# Fitting a minibinder to a polyketide cyclase

This site on a polyketide cyclase from Nocardioidaceae poses a mixed chemical problem. Methionines and aromatic rings lie close to hydroxyl groups, charged side chains and open loop backbone. A binder has to cover greasy surface while compensating any polar groups that it cuts off from water.

Target sequence: MAGHIIHVHATIPAPAEQVWDVITDVAHADAVLRSVKECELLTEGEYDVGTRWSERRTLFGHHGAEQLHVVESDPPLRTVVEAEVGDDVIRTAYRLTPAGPDRTSTRLAMTTTVEMIQRSPVSRAMWAMFGGFSFDQSRKVLEHDLADIETEACRRAMTG

Starting minibinder, 87 residues: GILKELLKILKKFLETGDPEEFFKNFRKLFPDDLPKDPNEKPKHISPLQYIKNFLFSDDEDLRKNARKDFKKFIKEQAKKLEEFLKQ

The two are predicted to dock like this:
């Protein structure tokens, strides 16, 4: 099944700018997200379209780092990142919506889409049979990521 | 045929709980393009690769929970496949 979607969200008691700073601090993702074991920024300059980095995560592989790049950046409200695995694309869209009185909270939504190019009938059957397990486990990891982002955003808001 | 062999693999996993054996047998029946060299990029995302990543994760809690969930999942898939094969 092409186009599998995982959507998770939380309301974080921190302003959108703080949440943005956490999610775009890709050089330190391994200090923020328990799911990221190593990370390395591969480009120079501030976070923007074209920024590239690598991450080693429990979600996508224990035998190599995935490379990611920014395809959209509209600070502090929206950014989209992609990882390409051969012909397949894993895309995550982050949407931040200021919320609450005086915009002191942020609703953060993460939508991950796995786009798969043409596959044989056997491959489609295997994805139909087994793909759901992988996506269910991935959702659990992404829920942990949301919790970790909240913890760090709130920590920075308190100390800033 | 091939679906009956797949059912045997699923049932064997339910009996032994051995994910290493499961992937070995599964790969024989459904070869994939997983790279032999961990630095080589895979050609495409395999459901086998995603499942393997969770079942052999460095994160002990993630790994243990995934293995428990996988056993339940395989039990459901074996039941569905067995019913399909009766038709």
């Amino acid at each position: 099944m092409a186009g599998h979607i995982i959507h998770v969200h939380a309301t974080i008691p921190a302003p959108a700018e703080q949440v943005w700073d956490v999610i775009t601090d890709v050089a330190h993702a391994d200090a923020v997200l328990r799911s990221v074991k190593e990370c390395e920024l591969l480009t120079e300059g501030e976070y923007d379209v074209g920024t590239r980095w690598s991450e080693r995560r429990t979600l996508f592989g224990h035998h190599g780092a995935e490379q990611l790049h920014v395809v959209e950046s509209d600070p502090p409200l929206r950014t989209v990142v992609e990882a390409e695995v051969g012909d397949d694309v894993i895309r995550t869209a982050y949407r931040l919506t200021p919320a609450g009185p005086d915009r002191t909270s942020t609703r953060l939504a993460m939508t991950t889409t796995v786009e798969m190019i043409q596959r044989s009938p056997v491959s489609r059957a295997m994805w139909a049979m087994f793909g759901g397990f992988s996506f269910d486990q991935s959702r659990k990891v992404l829920e942990h990521d949301l919790a970790d982002i909240e913890t760090e955003a709130c920590r920075r808001a308190m100390t800033g | 045929g091939i679906l009956k062999e797949l059912l045997k693999i699923l049932k064997k996993f339910l009996e032994t709980g051995d994910p290493e054996e499961f992937f070995k047998n599964f790969r024989k029946l459904f070869p994939d393009d997983l790279p032999k060299d961990p630095n080589e990029k895979p050609k495409h995302i395999s459901p086998l690769q995603y499942i393997k990543n969770f079942l052999f994760s460095d994160d002990e809690d993630l790994r243990k929970n995934a293995r428990k969930d996988f056993k339940k999942f395989i039990k459901e898939q074996a039941k569905k496949l067995e019913e399909f094969l009766k038709q």

All structures and outcomes here are computed, and none has been confirmed by experiment. Each trial is compared with the parent sequence, meaning the best design up to that point.

## Trial 1

Binder Phe56 only grazes target His62, while Phe70, in the binder's fourth helix, rests on target Phe133. Does changing phenylalanine 56 to tyrosine and phenylalanine 70 to lysine make the modelled association less stable?

Yes, it is predicted to be far less stable, and both mutations are dropped. The binder cannot be placed reliably on the target. A charge probably substitutes poorly for a ring beside Phe133, though this trial cannot separate the two mutations.

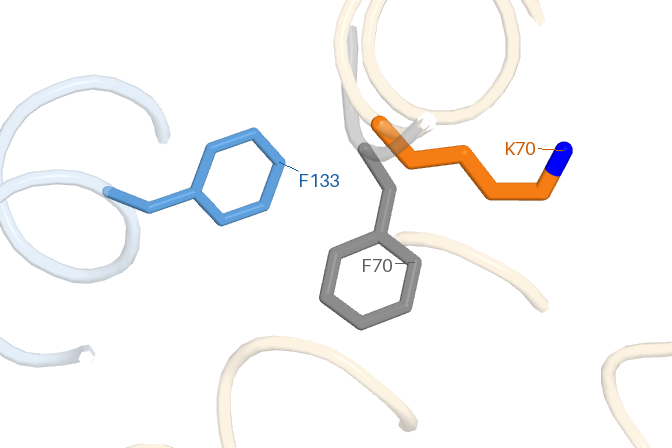
Phenylalanine 70 to lysine, with the old side chain in gray, the new one in orange and target Phe133 in blue. Only one of the repeated predictions is pictured each time, with dashes for its possible hydrogen bonds; the description keeps to bonds found in a majority of the models.

## Trial 2

Binder loop residue His44 lies against target Arg119 and hydrogen-bonds to it. What would you expect histidine 44 to tryptophan to do to binding strength?

Probably nothing: the prediction is about the same, so the parent sequence stays. Tryptophan still lies against Arg119 but loses the hydrogen bond. The backbone of binder Ile45 gains one to target Trp127, which may compensate.

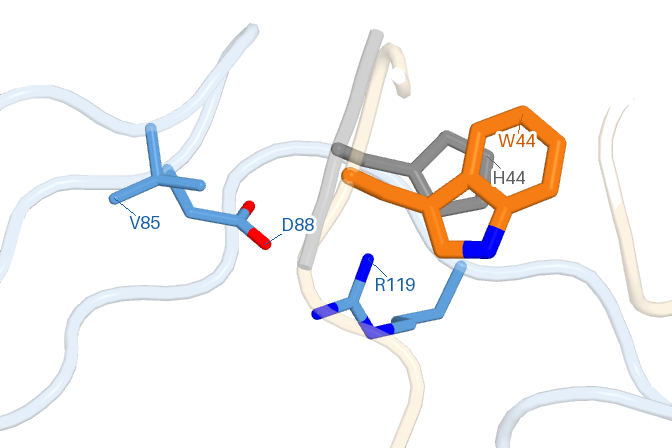
Histidine 44 to tryptophan, with target Val85, Asp88 and Arg119.

## Trial 3

Does phenylalanine 70 to asparagine, which removes a binder ring touching target Phe133, leave the predicted affinity intact?

No, predicted affinity drops steeply, and Phe70 is retained. No dependable bound structure emerges. As the only mutation, it shows that this position matters, probably because a small polar amide can neither cover Phe133 nor support the binder's own packing.

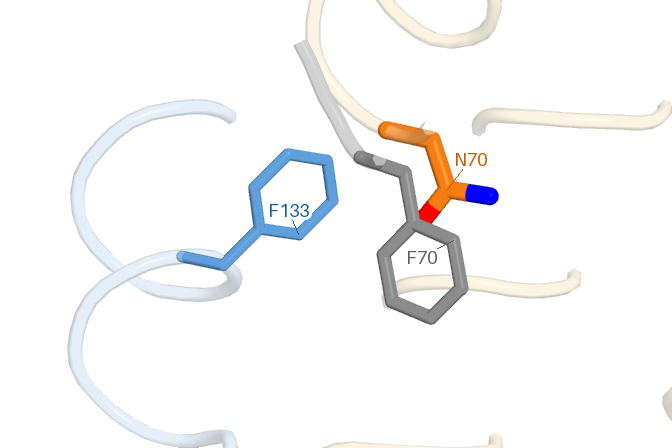
Phenylalanine 70 to asparagine, beside target Phe133.

## Trial 4

Phe26, in the binder's second helix, touches target Met126 and Phe130. Asn53, in its third, hydrogen-bonds to the backbone of target Phe60. Do phenylalanine 26 to leucine and asparagine 53 to aspartate destabilize the modelled complex?

No, computed stability is about the same, and neither is kept. Leu26 has no lasting target contact, while Asp53 leans on target Leu59 and Phe60. Binder Lys43 also loses its backbone bond to target Asp87. The contacts do not explain why these losses cost so little.

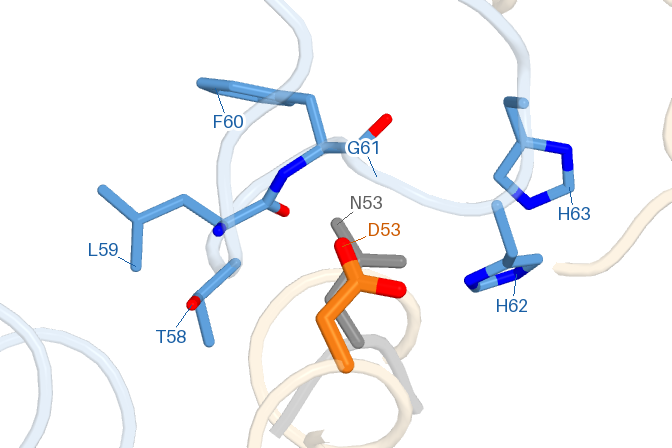
Asparagine 53 to aspartate, with the target loop from Thr58 to His63.

## Trial 5

Binder loop residue Ile45 nestles among target Val85, Asp88, Ile90 and Trp127, its backbone bonded to Asp88 and Arg119. Binder Phe70 meets target Phe133. How would you expect isoleucine 45 to valine and phenylalanine 70 to glutamate to affect binding?

They are predicted to weaken it greatly and are discarded. Valine keeps those packing partners and adds target Val114, though the Arg119 bond goes. Glu70 makes no persistent target contact. Given trial 3, the missing ring is the likelier cause.

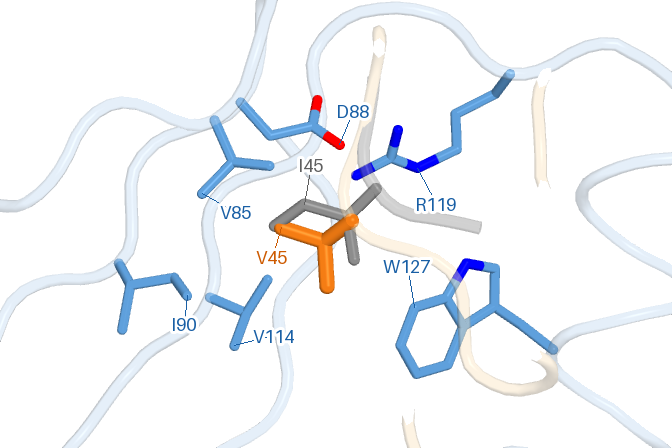
Isoleucine 45 to valine, among target Val85, Asp88, Ile90, Val114, Arg119 and Trp127.

## Trial 6

Tyr50, in the binder's third helix, presses against target Phe60, Trp127 and Ser134. Does tyrosine 50 to aspartate leave the computed affinity unchanged?

No, computed affinity actually increases, and Asp50 enters the parent sequence. Still touching Phe60, it hydrogen-bonds to that residue's backbone and to target Ser134 and Ser138. The binder's backbone also gains bonds to target His63 and Trp127. A compact carboxylate seems to suit this cluster of hydrogen-bond donors better than a bulky ring.

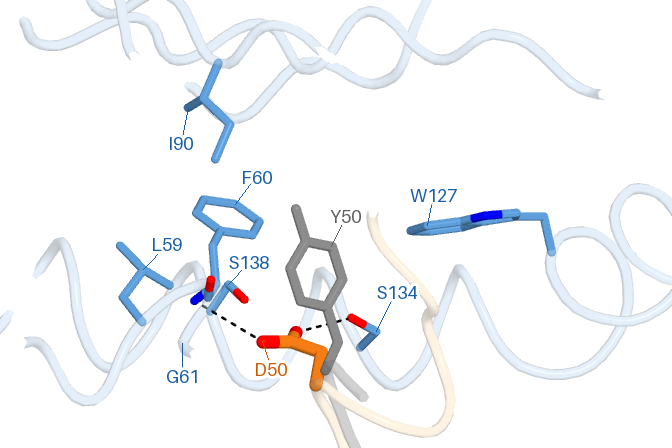
Tyrosine 50 to aspartate, with target residues including Phe60, Trp127, Ser134 and Ser138.

## Trial 7

Leu10, in the binder's first helix, has no consistent contact with the target. Does leucine 10 to phenylalanine make the modelled association less stable?

No, predicted stability hardly moves, and the parent sequence stands. The ring reaches target Met129, but binder Leu6 already touches that residue, so further coverage may add little.

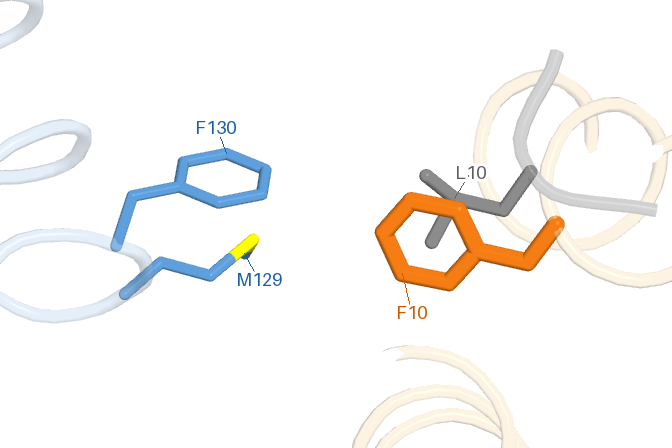
Leucine 10 to phenylalanine, with target Met129 and Phe130.

## Trial 8

What would you expect phenylalanine 70 to tyrosine, at the binder's contact with target Phe133, to do to binding strength, if anything?

Probably nothing, as predicted binding is similar, and Phe70 stays. Tyrosine keeps the Phe133 contact, although binder Asp50 loses its bond to target Ser138. Set beside lysine, asparagine and glutamate, this suggests that the position needs a ring and tolerates an added hydroxyl.

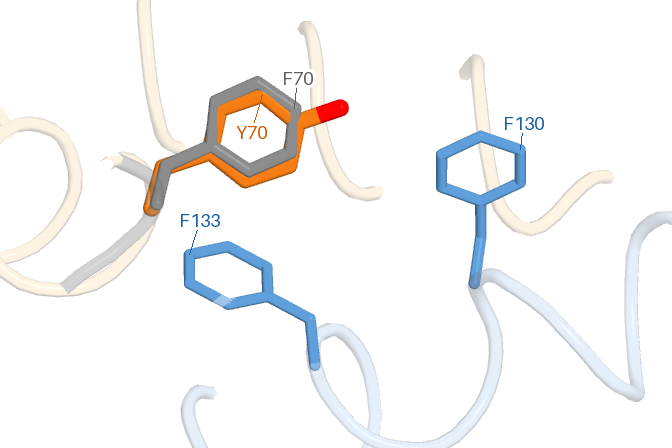
Phenylalanine 70 to tyrosine, with target Phe130 and Phe133.

## Trial 9

Binder loop residue Asp33 just brushes target Met126, and Pro47, in the binder's third helix, sits on target Met126, Trp127 and Phe130. Do aspartate 33 to valine and proline 47 to methionine leave the predicted affinity intact?

Yes, it is essentially intact in the prediction, and neither is carried forward. Val33 settles against Met126. Met47 keeps Trp127 but trades its other partners for target Gly131 and Phe135, and binder Asp50 loses its bond to target Ser138. Gains and losses may cancel.

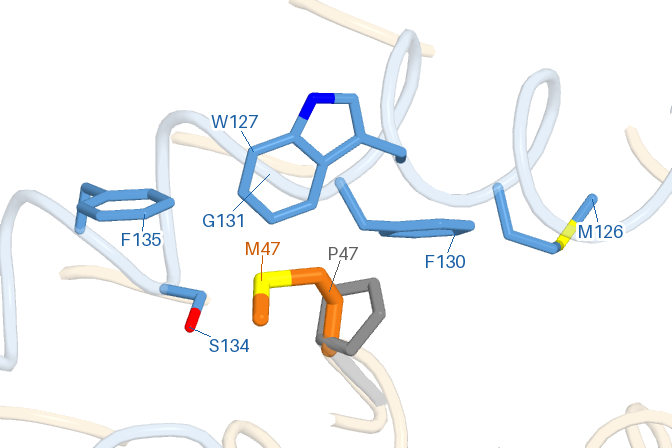
Proline 47 to methionine, with target residues including Met126, Trp127, Phe130, Gly131 and Phe135.

## Trial 10

Ile51, in the binder's third helix, touches target Phe130, Phe133 and Ser134. Phe73, in its fourth, meets the same two rings. Do isoleucine 51 to tyrosine and phenylalanine 73 to aspartate destabilize the modelled complex?

Yes, computed stability falls sharply, and both are dropped. Tyr51 holds only Phe133 and Asp73 only Phe130, while binder Asp50 loses its bond to the target's Phe60 backbone. A charge beside the rings and crowding from tyrosine could both contribute.

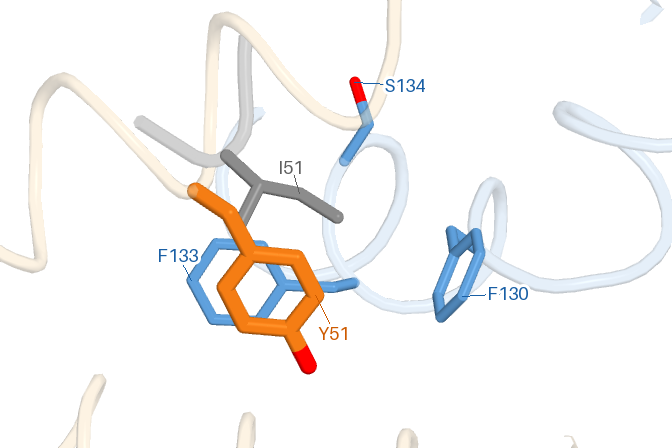
Isoleucine 51 to tyrosine, with target Phe130, Phe133 and Ser134.

## Trial 11

Neither Leu10 in the binder's first helix nor Asn65 in its fourth stays in touch with the target. What would you expect leucine 10 to phenylalanine and asparagine 65 to glutamate to do to binding?

They are predicted to strengthen it, and both join the parent sequence. Phe10 meets target Phe130, Glu65 hydrogen-bonds to target His144, and binder Asp58 gains a salt bridge with target Arg56. Since Phe10 alone changes little in trial 7, glutamate's longer reach probably matters, perhaps in concert with the ring.

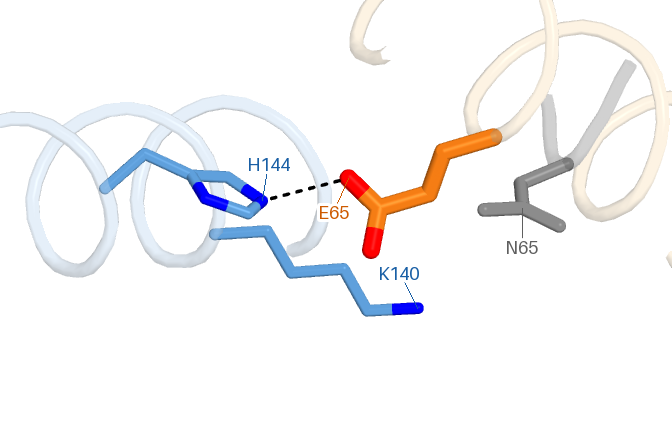
Asparagine 65 to glutamate, with target Lys140 and His144.

## Trial 12

Binder loop residue Asp58 touches target Lys37 and pairs with Arg56. Leu62, in the binder's fourth helix, contacts target Arg34, Ser35 and His144. Does the computed affinity survive aspartate 58 to glutamate and leucine 62 to phenylalanine?

Yes, computed affinity is about the same, and the parent sequence is unchanged. Glu58 loses the salt bridge and only skims target Lys37 and Thr58. Phe62 lies against target Leu59, Val141 and His144, and this greasier contact may offset the loss.

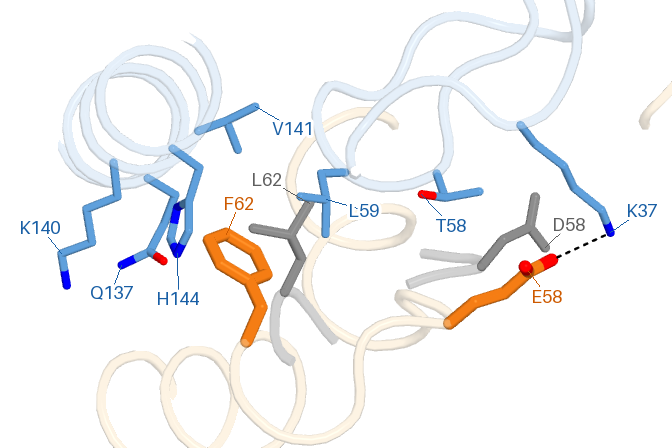
Leucine 62 to phenylalanine and aspartate 58 to glutamate, with target residues including Lys37, Thr58, Leu59, Val141 and His144.

## Trial 13

Binder Phe73 spans target Phe130 and Phe133. Does phenylalanine 73 to aspartate, on its own, make the modelled association less stable?

Yes, predicted stability declines, so Phe73 remains. Aspartate touches only Phe133, and binder Leu6, Phe10 and Asp33 lose contact with target Met129, Phe130 and Met126, respectively. A short, charged side chain appears unable to keep this hydrophobic patch covered.

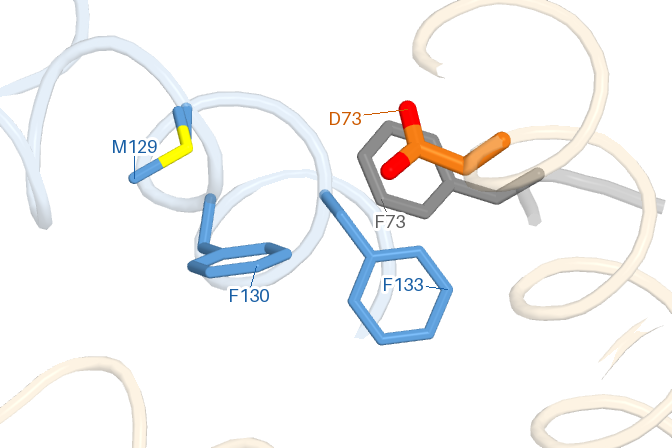
Phenylalanine 73 to aspartate, with target Met129, Phe130 and Phe133.

## Trial 14

Binder loop residue Lys43 shares a backbone hydrogen bond with target Asp87, while binder Asp58 engages target Lys37 and Arg56. How would you expect lysine 43 to tryptophan and aspartate 58 to glutamine to affect binding?

Hardly at all, according to the prediction, and neither is kept. Trp43 exchanges the backbone bond for contact with target His62 and Val85. Neutral Gln58 retains Lys37 but loses the Arg56 salt bridge. New packing may balance the lost polar interactions.

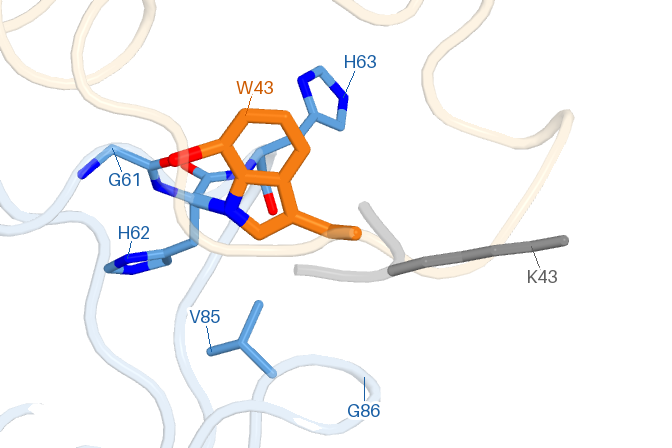
Lysine 43 to tryptophan, with target Gly61, His62, His63, Val85 and Gly86.

## Trial 15

Phe54, in the binder's third helix, lies among target Thr58, Leu59, Ser134, Gln137, Ser138 and Val141. Binder Asp58 meets target Lys37 and Arg56. Do phenylalanine 54 to glutamine and aspartate 58 to tyrosine leave the predicted affinity intact?

Yes, predicted affinity holds roughly level, and the parent sequence stays. Gln54 keeps only Thr58 and Gln137. Tyr58 gives up the salt bridge, touches target Val36 and Lys37, and bonds to the latter's backbone. Binder Asp50 regains its bond to target Ser138, which may help offset the lost packing.

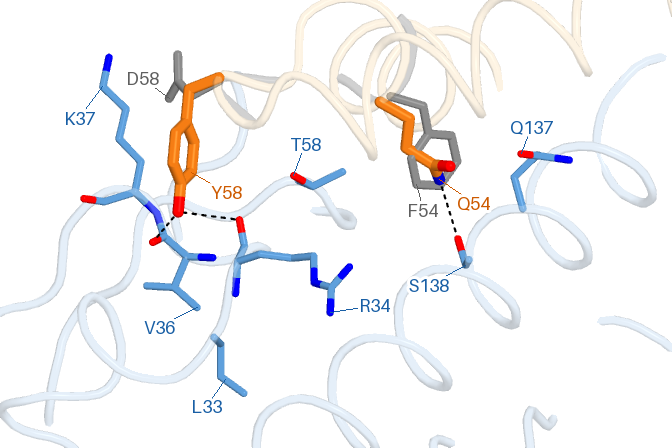
Phenylalanine 54 to glutamine and aspartate 58 to tyrosine, with target residues including Val36, Lys37, Thr58 and Gln137.

## Trial 16

Binder Ile45 fits against target Val85, Asp88, Ile90 and Trp127, its backbone bonded to Asp88. Binder Asn53 bonds to the backbone of target Gly61. Do isoleucine 45 to proline and asparagine 53 to aspartate destabilize the modelled complex?

Yes, it is predicted to be less stable, and both are discarded. Pro45 touches target His62 and Asp88 and makes a backbone bond to Trp127, but the hydrophobic packing is gone. Asp53 bonds to target Thr58 and His63. Because Asp53 is tolerated in trial 4, proline, with its short reach and missing backbone NH, is the likelier cause.

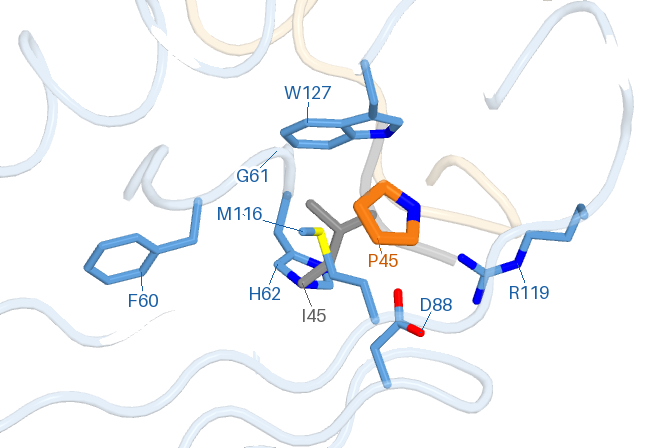
Isoleucine 45 to proline, with target residues including His62, Asp88, Arg119 and Trp127.

## Trial 17

Binder loop residue Ser57 hydrogen-bonds to target Thr58, and binder Phe73 covers target Phe130 and Phe133. What would you expect serine 57 to glutamine and phenylalanine 73 to tyrosine to do to binding?

They are predicted to weaken it, and neither is adopted. Gln57 touches Thr58 without the hydrogen bond, and neighbouring binder Asp58 loses its salt bridge to target Arg56. Tyr73 keeps both rings and bonds to the backbone of target Met129. The disturbed loop may be responsible, but neither mutation is tested alone.

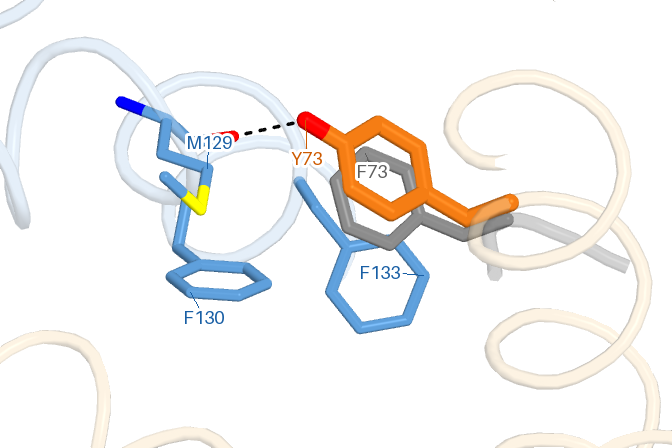
Phenylalanine 73 to tyrosine, with target Met129, Phe130 and Phe133.

## Trial 18

Binder Asp33 now rests on target Met126, and binder Phe54 contacts target Thr58, Leu59, Ser134, Gln137, Ser138 and Val141. Do aspartate 33 to alanine and phenylalanine 54 to histidine leave the computed affinity unchanged?

No, computed affinity rises, and both are kept. Ala33 touches Met126 without bringing a charge. His54 retains Thr58, Gln137 and Val141 and hydrogen-bonds to Ser138, as binder Asp50 does once more. A polar ring plausibly suits these partly polar surroundings, though either mutation could supply the gain.

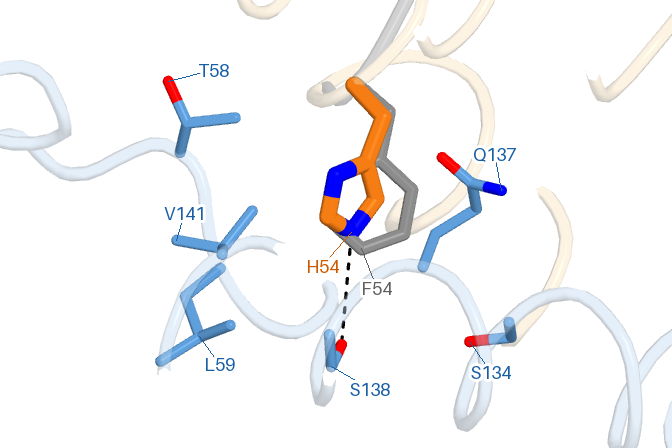
Phenylalanine 54 to histidine, with target Thr58, Leu59, Ser134, Gln137, Ser138 and Val141.

## The best design

The design from trial 18 ranks highest and is predicted to bind far better than the start, with a confidently modelled interface. It differs from the start by carrying Phe10, Ala33, Asp50, His54 and Glu65.

Final sequence: GILKELLKIFKKFLETGDPEEFFKNFRKLFPDALPKDPNEKPKHISPLQDIKNHLFSDDEDLRKEARKDFKKFIKEQAKKLEEFLKQ

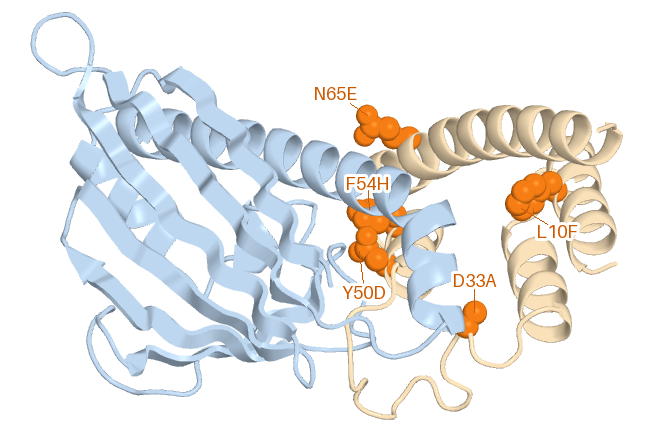
The whole final complex, with the target in pale blue, the binder in pale orange and side chains that differ from the start as orange spheres.

## What does this target want from a binder?

The predictions favor hydrophobic cover over target Phe130 and Phe133, supplied by binder Ile51, Phe73 and an aromatic ring at position 70, where phenylalanine and tyrosine both serve. They also favor a branched hydrophobic residue, binder Ile45, against target Val85, Ile90 and Trp127, with its backbone free to hydrogen-bond.

Around target Ser134, Ser138 and the Phe60 backbone, they favor polar partners. Binder Asp50 is the clearest case, since it improves the prediction on its own. Binder His54 bonding to target Ser138 and binder Glu65 reaching target His144 fit the same theme, although each arrives with a second mutation.

Binder positions 26, 43, 44, 47, 58 and 62 appear tolerant of the substitutions tried, mostly in pairs, and extra bulk there brings no clear predicted gain. The predictions argue against charged or small polar side chains at position 70 and aspartate at 73. With less certainty about the cause, they also disfavor proline at 45 and the pairing of Gln57 with Tyr73.